# Editing a nanobody against a phosphoribosyltransferase domain-containing protein

The target is a phosphoribosyltransferase domain-containing protein from Oscillospiraceae.

Target sequence: MMHPEWSFLADLFFPPCCPFCGKVIRHGEETCPSCADLQPKLMKKALPLKNGGAPFCYAIYVYQGRVRDAILRMKFADEPSVAPFFGRKLAQQLPTEVQPDVVTAVPMSRLHKRKRGYNQSERIARAAAAELGLPYRTLLYKAKKNRTQHRLSAVERFRNVQGVFAAKPAAKQKRILLIDDIATTGATLAECTRVLLREGAQSVLCAAVALAPEPDR

Starting nanobody, numbered sequentially along the chain: QVQLVESGGGLVQAGDSLTLSCAASGRTDTIKAMGWFRQHPGKEREFVASINRLNGKTYYADSVKGRFTISRDDVKNMVYLQMNSLKPEDTAVYYCAARRSGANTDSPSRYDYWGQGTQVTVSS

Backbone model:
Amino acid sequence: MMHPEWSFLADLFFPPCCPFCGKVIRHGEETCPSCADLQPKLMKKALPLKNGGAPFCYAIYVYQGRVRDAILRMKFADEPSVAPFFGRKLAQQLPTEVQPDVVTAVPMSRLHKRKRGYNQSERIARAAAAELGLPYRTLLYKAKKNRTQHRLSAVERFRNVQGVFAAKPAAKQKRILLIDDIATTGATLAECTRVLLREGAQSVLCAAVALAPEPDR
Amino acid sequence: QVQLVESGGGLVQAGDSLTLSCAASGRTDTIKAMGWFRQHPGKEREFVASINRLNGKTYYADSVKGRFTISRDDVKNMVYLQMNSLKPEDTAVYYCAARRSGANTDSPSRYDYWGQGTQVTVSS
Repeated sequence: MMHPEWSFLADLFFPPCCPFCGKVIRHGEETCPSCADLQPKLMKKALPLKNGGAPFCYAIYVYQGRVRDAILRMKFADEPSVAPFFGRKLAQQLPTEVQPDVVTAVPMSRLHKRKRGYNQSERIARAAAAELGLPYRTLLYKAKKNRTQHRLSAVERFRNVQGVFAAKPAAKQKRILLIDDIATTGATLAECTRVLLREGAQSVLCAAVALAPEPDR
Repeated sequence: QVQLVESGGGLVQAGDSLTLSCAASGRTDTIKAMGWFRQHPGKEREFVASINRLNGKTYYADSVKGRFTISRDDVKNMVYLQMNSLKPEDTAVYYCAARRSGANTDSPSRYDYWGQGTQVTVSS
């Protein structure tokens, strides 16, 4: 745990910034006053799962406005407070009946292909694990290449994430909390869940910082 | 809102045992850890013990380690402090506290909810 005097010195060089708007804030504050109205609210999104795993994902924000802007700013290495903030808020909102053994993250989100190569979901998951008092472990990785899926149509590839992910043996017999930054259709979370269960996980529960709005109403 | 109500305090002799109870009510579904602090006359609250409600892991202040045991009953939303081999220096007001984080901390400022306290007095 950092001593108070080290916190003060760190603030002189790396002042805390509001995760939503980037404005410099006082030490000990989580957000600036104008963003304080952005309170997390626990929501559930149905997942396209057919055989095991929880049929939903928890989330705490809608992916819009200042929340969307904050998630996009996680792409910048010089904004170190955003992922830890979201991880803490997600952990605080999860119901106590959610009792995982280990926290893990979706590897290489689809935004990763256009970014600097670090995984925001991992940063969120590590902060959530710390806040919950639980271990974080990397339990998933992307398969190197899936050349068989190159013969599928674009629609079929979008719907078929099979073979994209693999699980590590450490997932066996674990109750896993799986974290991503944004849940859209839930297909990535569902496939990661299926892969973890196939490796022998006892259970998988999914959470994301934000839900994208449903496209058709 | 979470309400915490302590019970079980009282006057005992050195060497005796005592069990404190804390009942949590209200929106307890997000409480990840509960613990006990104590406040000696004229001093700040000090950490005694805590338990992570997700995995049952416990933490103790050095001054009580081996003598005190924290435990829980998640069905009743209760946490307990079994205090054995009590000493006069254990005399204090004991507070139940709860937080939405499971991470260990000995800082009172990190706890979200507090009870009103129960007096424990240990005579020599």

All structures and outcomes here are computed predictions about the binding interface, not measurements.

## Step 1: p.Asn52Gly/p.Ala103Leu

The binder's Asn52, in CDR2, hydrogen-bonds to the backbone of target Leu132, while Ala103, in CDR3, bonds backbone to backbone with target Glu131. The variant's predicted affinity comes out far behind that of the starting design, which is kept. No reliable binding pose emerges. Glycine cannot supply asparagine's side-chain bond and leucine may crowd the target helix, so either edit could be responsible.

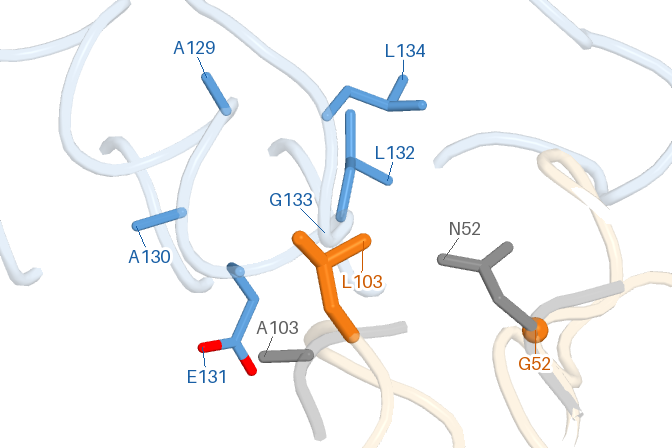
The p.Asn52Gly/p.Ala103Leu variant is laid onto the earlier pose, with old side chains gray, new ones orange and target residues Ala129 to Leu134 blue. The close-ups each come from a single predicted structure, whose polar contacts are dashed; the description keeps to bonds found in a majority of the models.

## Step 2: p.Thr28Ser/p.Gly102Leu

In CDR1, Thr28 only grazes target Thr96; in CDR3, Gly102 shares a backbone hydrogen bond with target Glu131. The edits are predicted to render the binder far less potent and are dropped. The variant cannot be placed with confidence. Leucine is the likelier cause, since glycine allows close approaches and backbone angles that other residues resist.

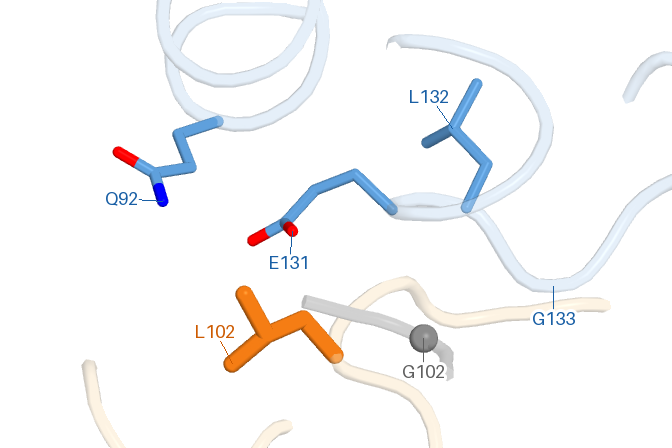
The p.Gly102Leu edit appears with target Gln92, Glu131 and Leu132.

## Step 3: p.Asp29Arg/p.Asn55Ser

The backbone of CDR1 Asp29 hydrogen-bonds to Thr96 in a target loop, and CDR2 Asn55 rests against target Leu134. For predicted binding, the pair is very harmful, and the starting design stays. No dependable pose is found. Arginine could in principle make the same backbone bonds, but its length and opposite charge may unsettle CDR1.

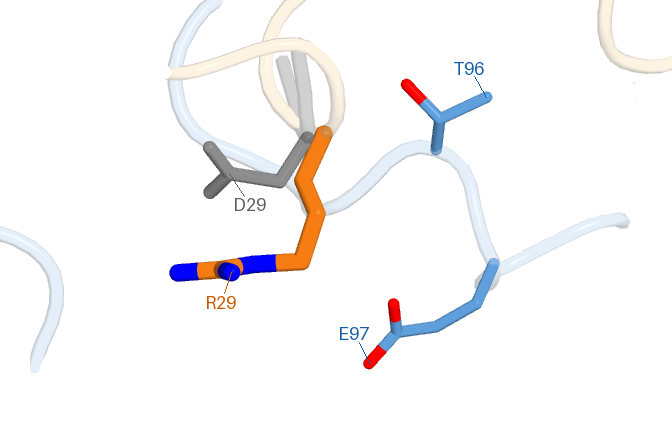
The p.Asp29Arg edit is overlaid on the earlier pose beside target Thr96 and Glu97.

## Step 4: p.Asp29Arg/p.Leu54Val

The same Asp29 edit now accompanies a change at CDR2 Leu54, which nestles against target Thr96, Leu132 and Leu134. The variant is modelled as a severely compromised binder and is discarded. Its position is uncertain. The shorter valine may not reach this largely nonpolar patch, although Arg29, shared with step 3, could also explain the loss.

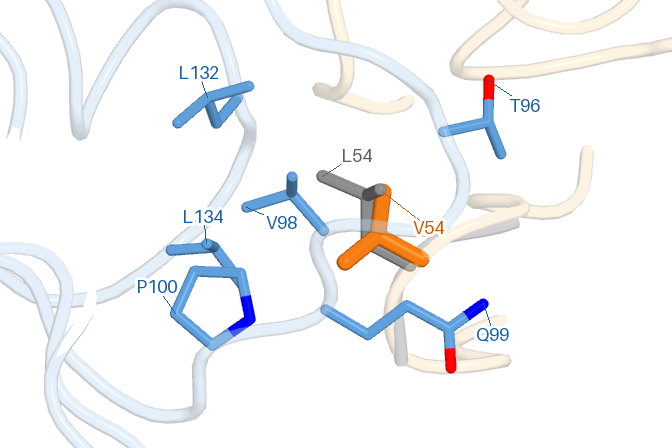
The p.Leu54Val edit is overlaid on the earlier pose near target Thr96, Leu132 and Leu134.

## Step 5: p.Gly102Trp/p.Ala103Asn

These neighboring CDR3 residues both bond through their backbones to target Glu131, near the end of a helix. Predicted affinity goes sharply down, and neither edit is kept. No trustworthy pose results. Backbone pairing needs the chains close together, which a bulky indole ring plausibly prevents.

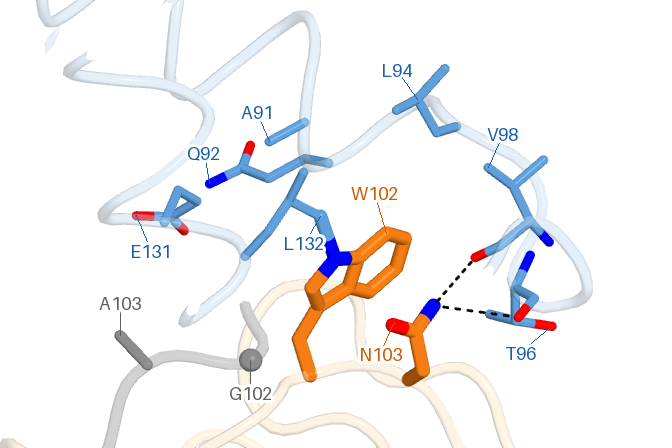
The p.Gly102Trp/p.Ala103Asn edits appear with target residues including Gln92, Glu131 and Leu132.

## Step 6: p.Leu54Phe/p.Asn104Val

Binder Leu54 lies against target Thr96, Leu132 and Leu134, whereas CDR3 Asn104 has no lasting target contact. Set against the best design so far, the variant's predicted affinity comes out behind, so it is dropped. Its contacts are unresolved. Together with step 4, this suggests that leucine's shape matters beyond its hydrophobicity, though Val104 may instead disturb CDR3.

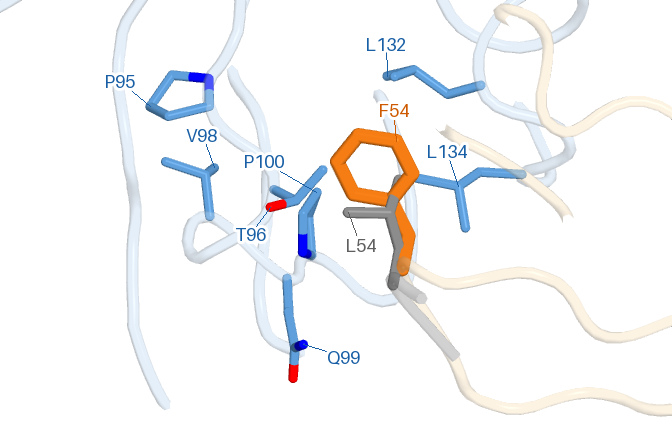
The p.Leu54Phe edit is shown with target Thr96, Leu132 and Leu134.

## Step 7: p.Asp29Asn/p.Gly102Met

Binder Asp29 and Gly102 make backbone bonds to target Thr96 and Glu131, respectively. The edits render the binder much less potent in the prediction and are rejected. The complex has no convincing arrangement. Asparagine roughly preserves aspartate's shape, which casts suspicion on methionine, but the lost charge may also count.

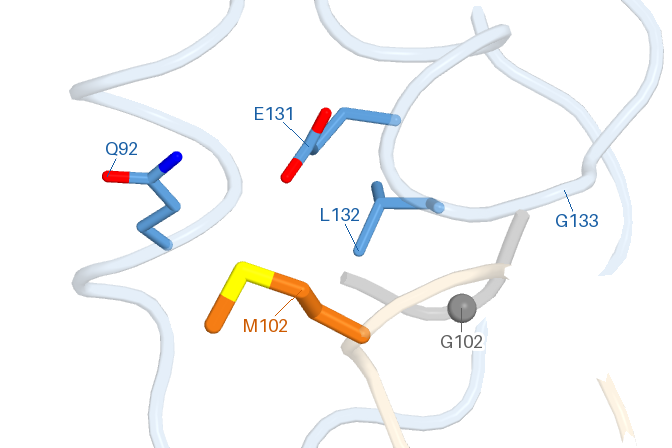
The p.Gly102Met edit is drawn with target Gln92, Glu131 and Leu132.

## Step 8: p.Asp29Tyr/p.Gly102Ser

The same binder positions, bonded to target Thr96 and Glu131, receive an aromatic ring and a small polar side chain. The computed effect on binding is strongly harmful, and the starting design remains. The pose is again unreliable. Even serine may be too much at position 102, although Tyr29 clouds that inference.

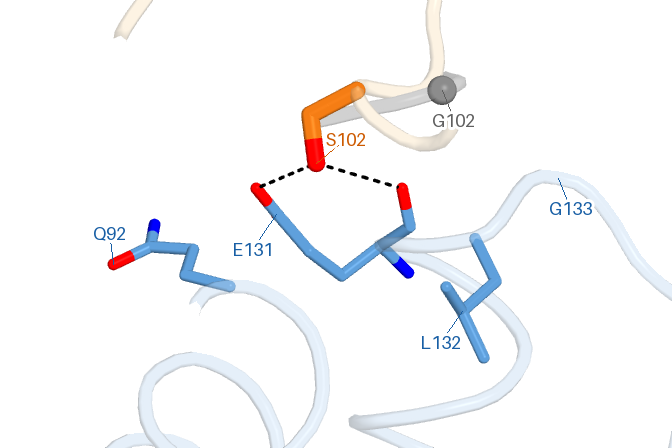
The p.Gly102Ser edit is shown with target Gln92, Glu131 and Leu132.

## Step 9: p.Gly102Lys/p.Ala103Leu

Longer side chains replace the small CDR3 pair that bonds to the backbone of target Glu131. The variant is predicted to behave as a much poorer binder and is set aside. It has no well-defined placement. Lysine might seem a natural partner for glutamate, but any attraction probably fails to repay a disrupted backbone fit.

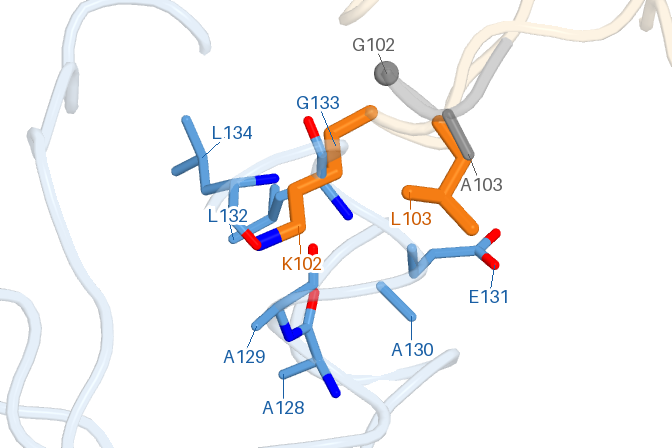
The p.Gly102Lys/p.Ala103Leu variant is laid onto the earlier pose beside target Ala128 to Leu134.

## Step 10: p.Thr30Gln/p.Asp112Glu

In CDR1, Thr30 only brushes target Gln92, Gln93, Leu94 and Thr96; in CDR3, Asp112 makes no persistent contact. Predicted affinity goes up, and both edits are carried forward in the best design so far.

Binder Gln30 now hydrogen-bonds to the backbone of target Gln93 and packs against that residue, while Glu112 still lacks a stable contact. Glutamine's longer reach probably brings its amide to the helix end, where backbone carbonyls are often free to accept a bond. The two edits' contributions are not separated, however.

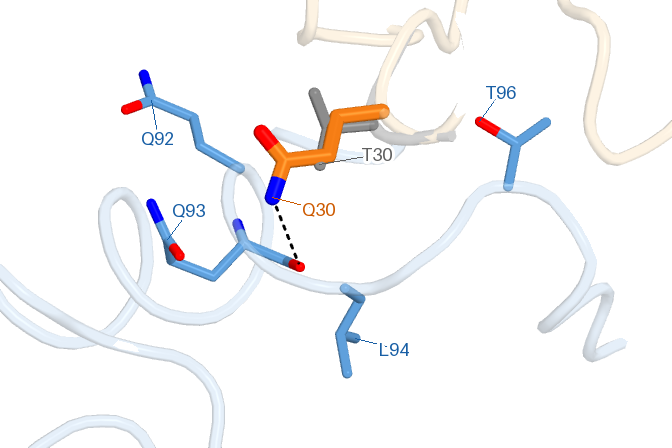
The p.Thr30Gln edit appears with target Gln92, Gln93, Leu94 and Thr96.

## Step 11: p.Asp29Val/p.Gly102Pro

Binder Asp29 and Gly102 hold target Thr96 and Glu131 through main-chain bonds. The variant's expected affinity falls far behind the best design so far, and it is dropped. No credible pose is obtained. Proline lacks an amide hydrogen and restricts the backbone, so it probably suits this site poorly; branched valine may also strain CDR1.

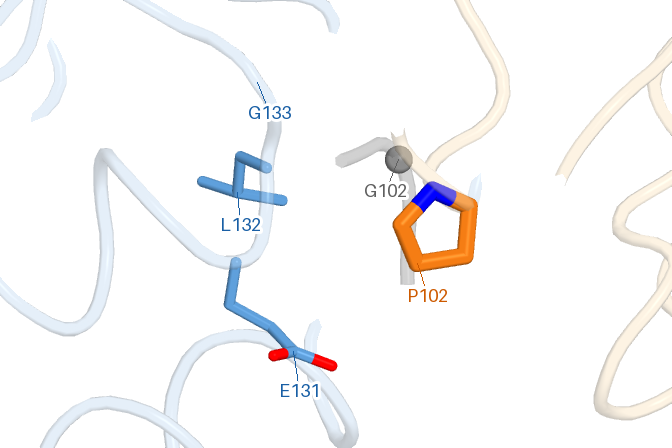
The p.Gly102Pro edit is drawn beside target Glu131, Leu132 and Gly133.

## Step 12: p.Gly102Arg/p.Ala103Gly

These edits shift the glycine one place along the CDR3 segment that pairs with target Glu131. They are predicted to make the binder far less potent and are not retained. The binding geometry is uncertain, but flexibility at position 103 apparently cannot make up for arginine at 102.

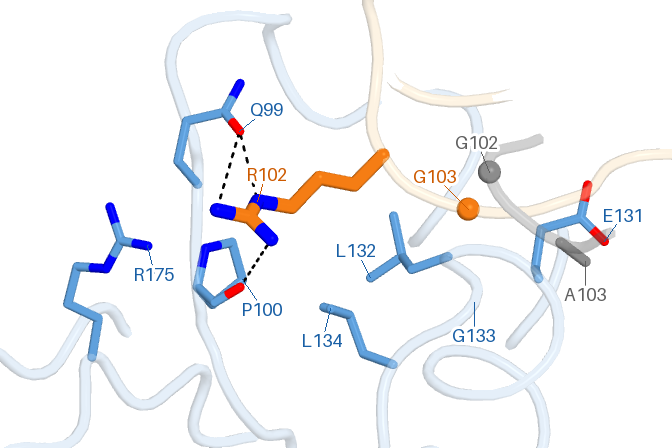
The p.Gly102Arg/p.Ala103Gly edits appear with target residues including Gln99, Glu131 and Arg175.

## Step 13: p.Gly102Tyr/p.Ala103Met

The binder's backbone partners of target Glu131 both take large, uncharged side chains. For modelled binding this is very damaging, and the step 10 design stands. No firm contacts can be assigned. The added surface probably offers little where the interaction depends on main chains meeting.

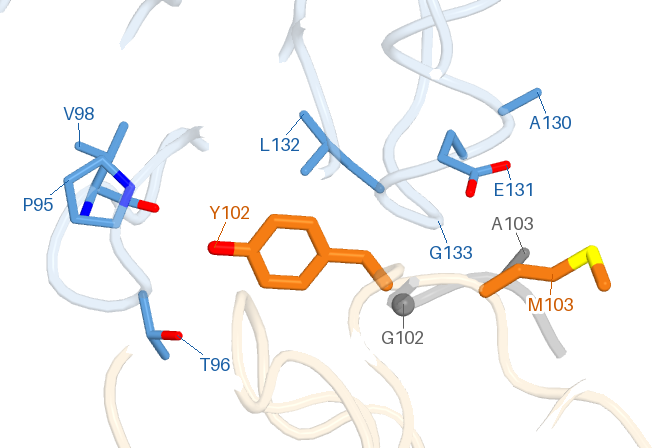
The p.Gly102Tyr/p.Ala103Met variant is laid onto the earlier pose with target Thr96, Glu131 and Leu132.

## Step 14: p.Gln30Tyr/p.Gly102Gln

Binder Gln30 bonds to and lies against target Gln93, while Gly102 pairs with target Glu131. The variant is predicted to be a greatly weakened binder and is discarded. Its pose is unresolved. Tyrosine may fail to reproduce the amide's bond, but losing Gly102 could suffice.

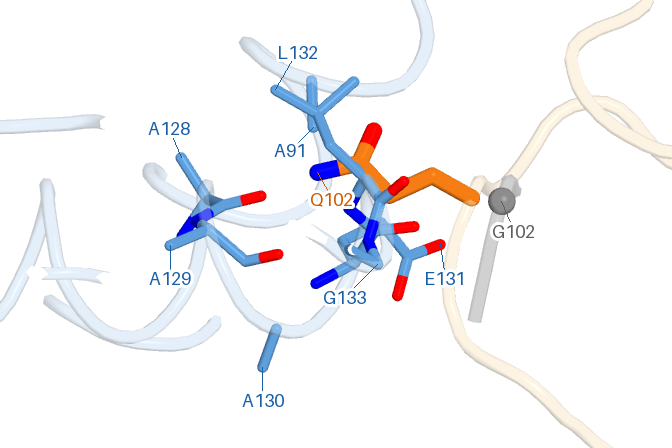
The p.Gly102Gln edit is overlaid on the earlier pose near target Ala91 and Ala128 to Gly133.

## Step 15: p.Asn55Thr/p.Ser107Asp

In CDR2, Asn55 leans on target Leu134; in CDR3, Ser107 has no regular target contact. Computed affinity rises, and both edits join the best design so far.

Binder Thr55 only skims target Gly133 and Leu134, and Asp107 makes no stable contact, so their own contacts do not explain the gain. Elsewhere, binder Arg99 gains a salt bridge with target Glu131, and binder Ser101 moves its hydrogen bond from that glutamate's backbone to its side chain. Binder Lys32 gains packing against target Leu94, while binder Arg53 loses its backbone bond to target Gln99. One or both edits may act indirectly, by adjusting the loops.

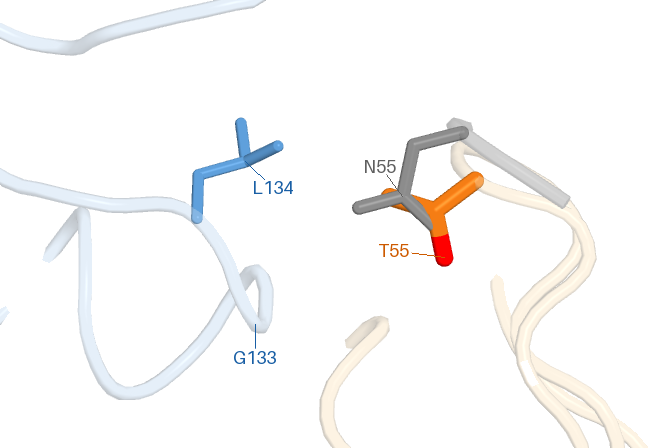
The p.Asn55Thr edit is shown with target Gly133 and Leu134.

## Step 16: p.Ile31Leu/p.Asn52Ser

The backbone of CDR1 Ile31 bonds to target Thr96, and the side chain of CDR2 Asn52 bonds to the backbone of target Leu132. Predicted affinity comes out behind the best design so far, and the edits are dropped.

Binder Leu31 keeps its bond, but Ser52 has no lasting contact, probably because it is too short. Binder Arg99 and Ser101 also release the side chain of target Glu131, with Ser101 returning to its backbone. These losses plausibly explain the decline, though Leu31 may contribute.

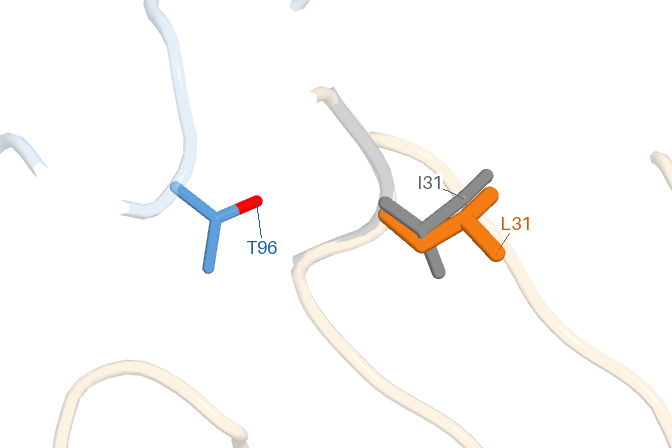
The p.Ile31Leu edit is drawn beside target Thr96.

## What the target wants from a binder

The best design overall comes from step 15 and carries p.Thr30Gln/p.Asn55Thr/p.Ser107Asp/p.Asp112Glu. It is predicted to bind far better than the starting design, and its interface is modelled with moderate confidence.

Final sequence: QVQLVESGGGLVQAGDSLTLSCAASGRTDQIKAMGWFRQHPGKEREFVASINRLTGKTYYADSVKGRFTISRDDVKNMVYLQMNSLKPEDTAVYYCAARRSGANTDDPSRYEYWGQGTQVTVSS

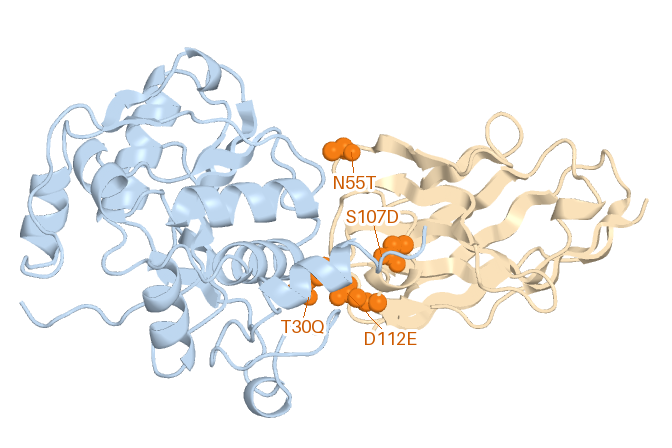
The final complex shows the target in pale blue and the binder in pale orange, with side chains that differ from the start as orange spheres.

The predictions favor a binder that hydrogen-bonds to the target's backbone where helices give way to loops. In CDR1, this calls for long polar side chains: Gln30 reaches target Gln93, and Lys32 reaches target Ala91, Gln92 and Leu94. The backbones of binder Asp29 and Ile31 hold target Thr96. In CDR2, the favored residues are an amide at position 52, bonded to target Leu132, and a medium-sized aliphatic leucine at 54, against target Thr96 and Leu132.

In CDR3, the predictions favor surrounding target Glu131, with positive Arg99 and the hydroxyl of Ser101 at its side chain and small Gly102 and Ala103 along its backbone. Binder Arg100 bonds to target Gln92, despite lying near the like charge of target Lys89.

The main change to avoid is replacing binder Gly102, since every such variant is predicted to bind far worse. Variants that replace Asp29, Asn52, Leu54 or Ala103 also lose ground, though paired edits leave individual blame uncertain. The predictions favor preserving this core and editing the positions around it that touch the target lightly or not at all.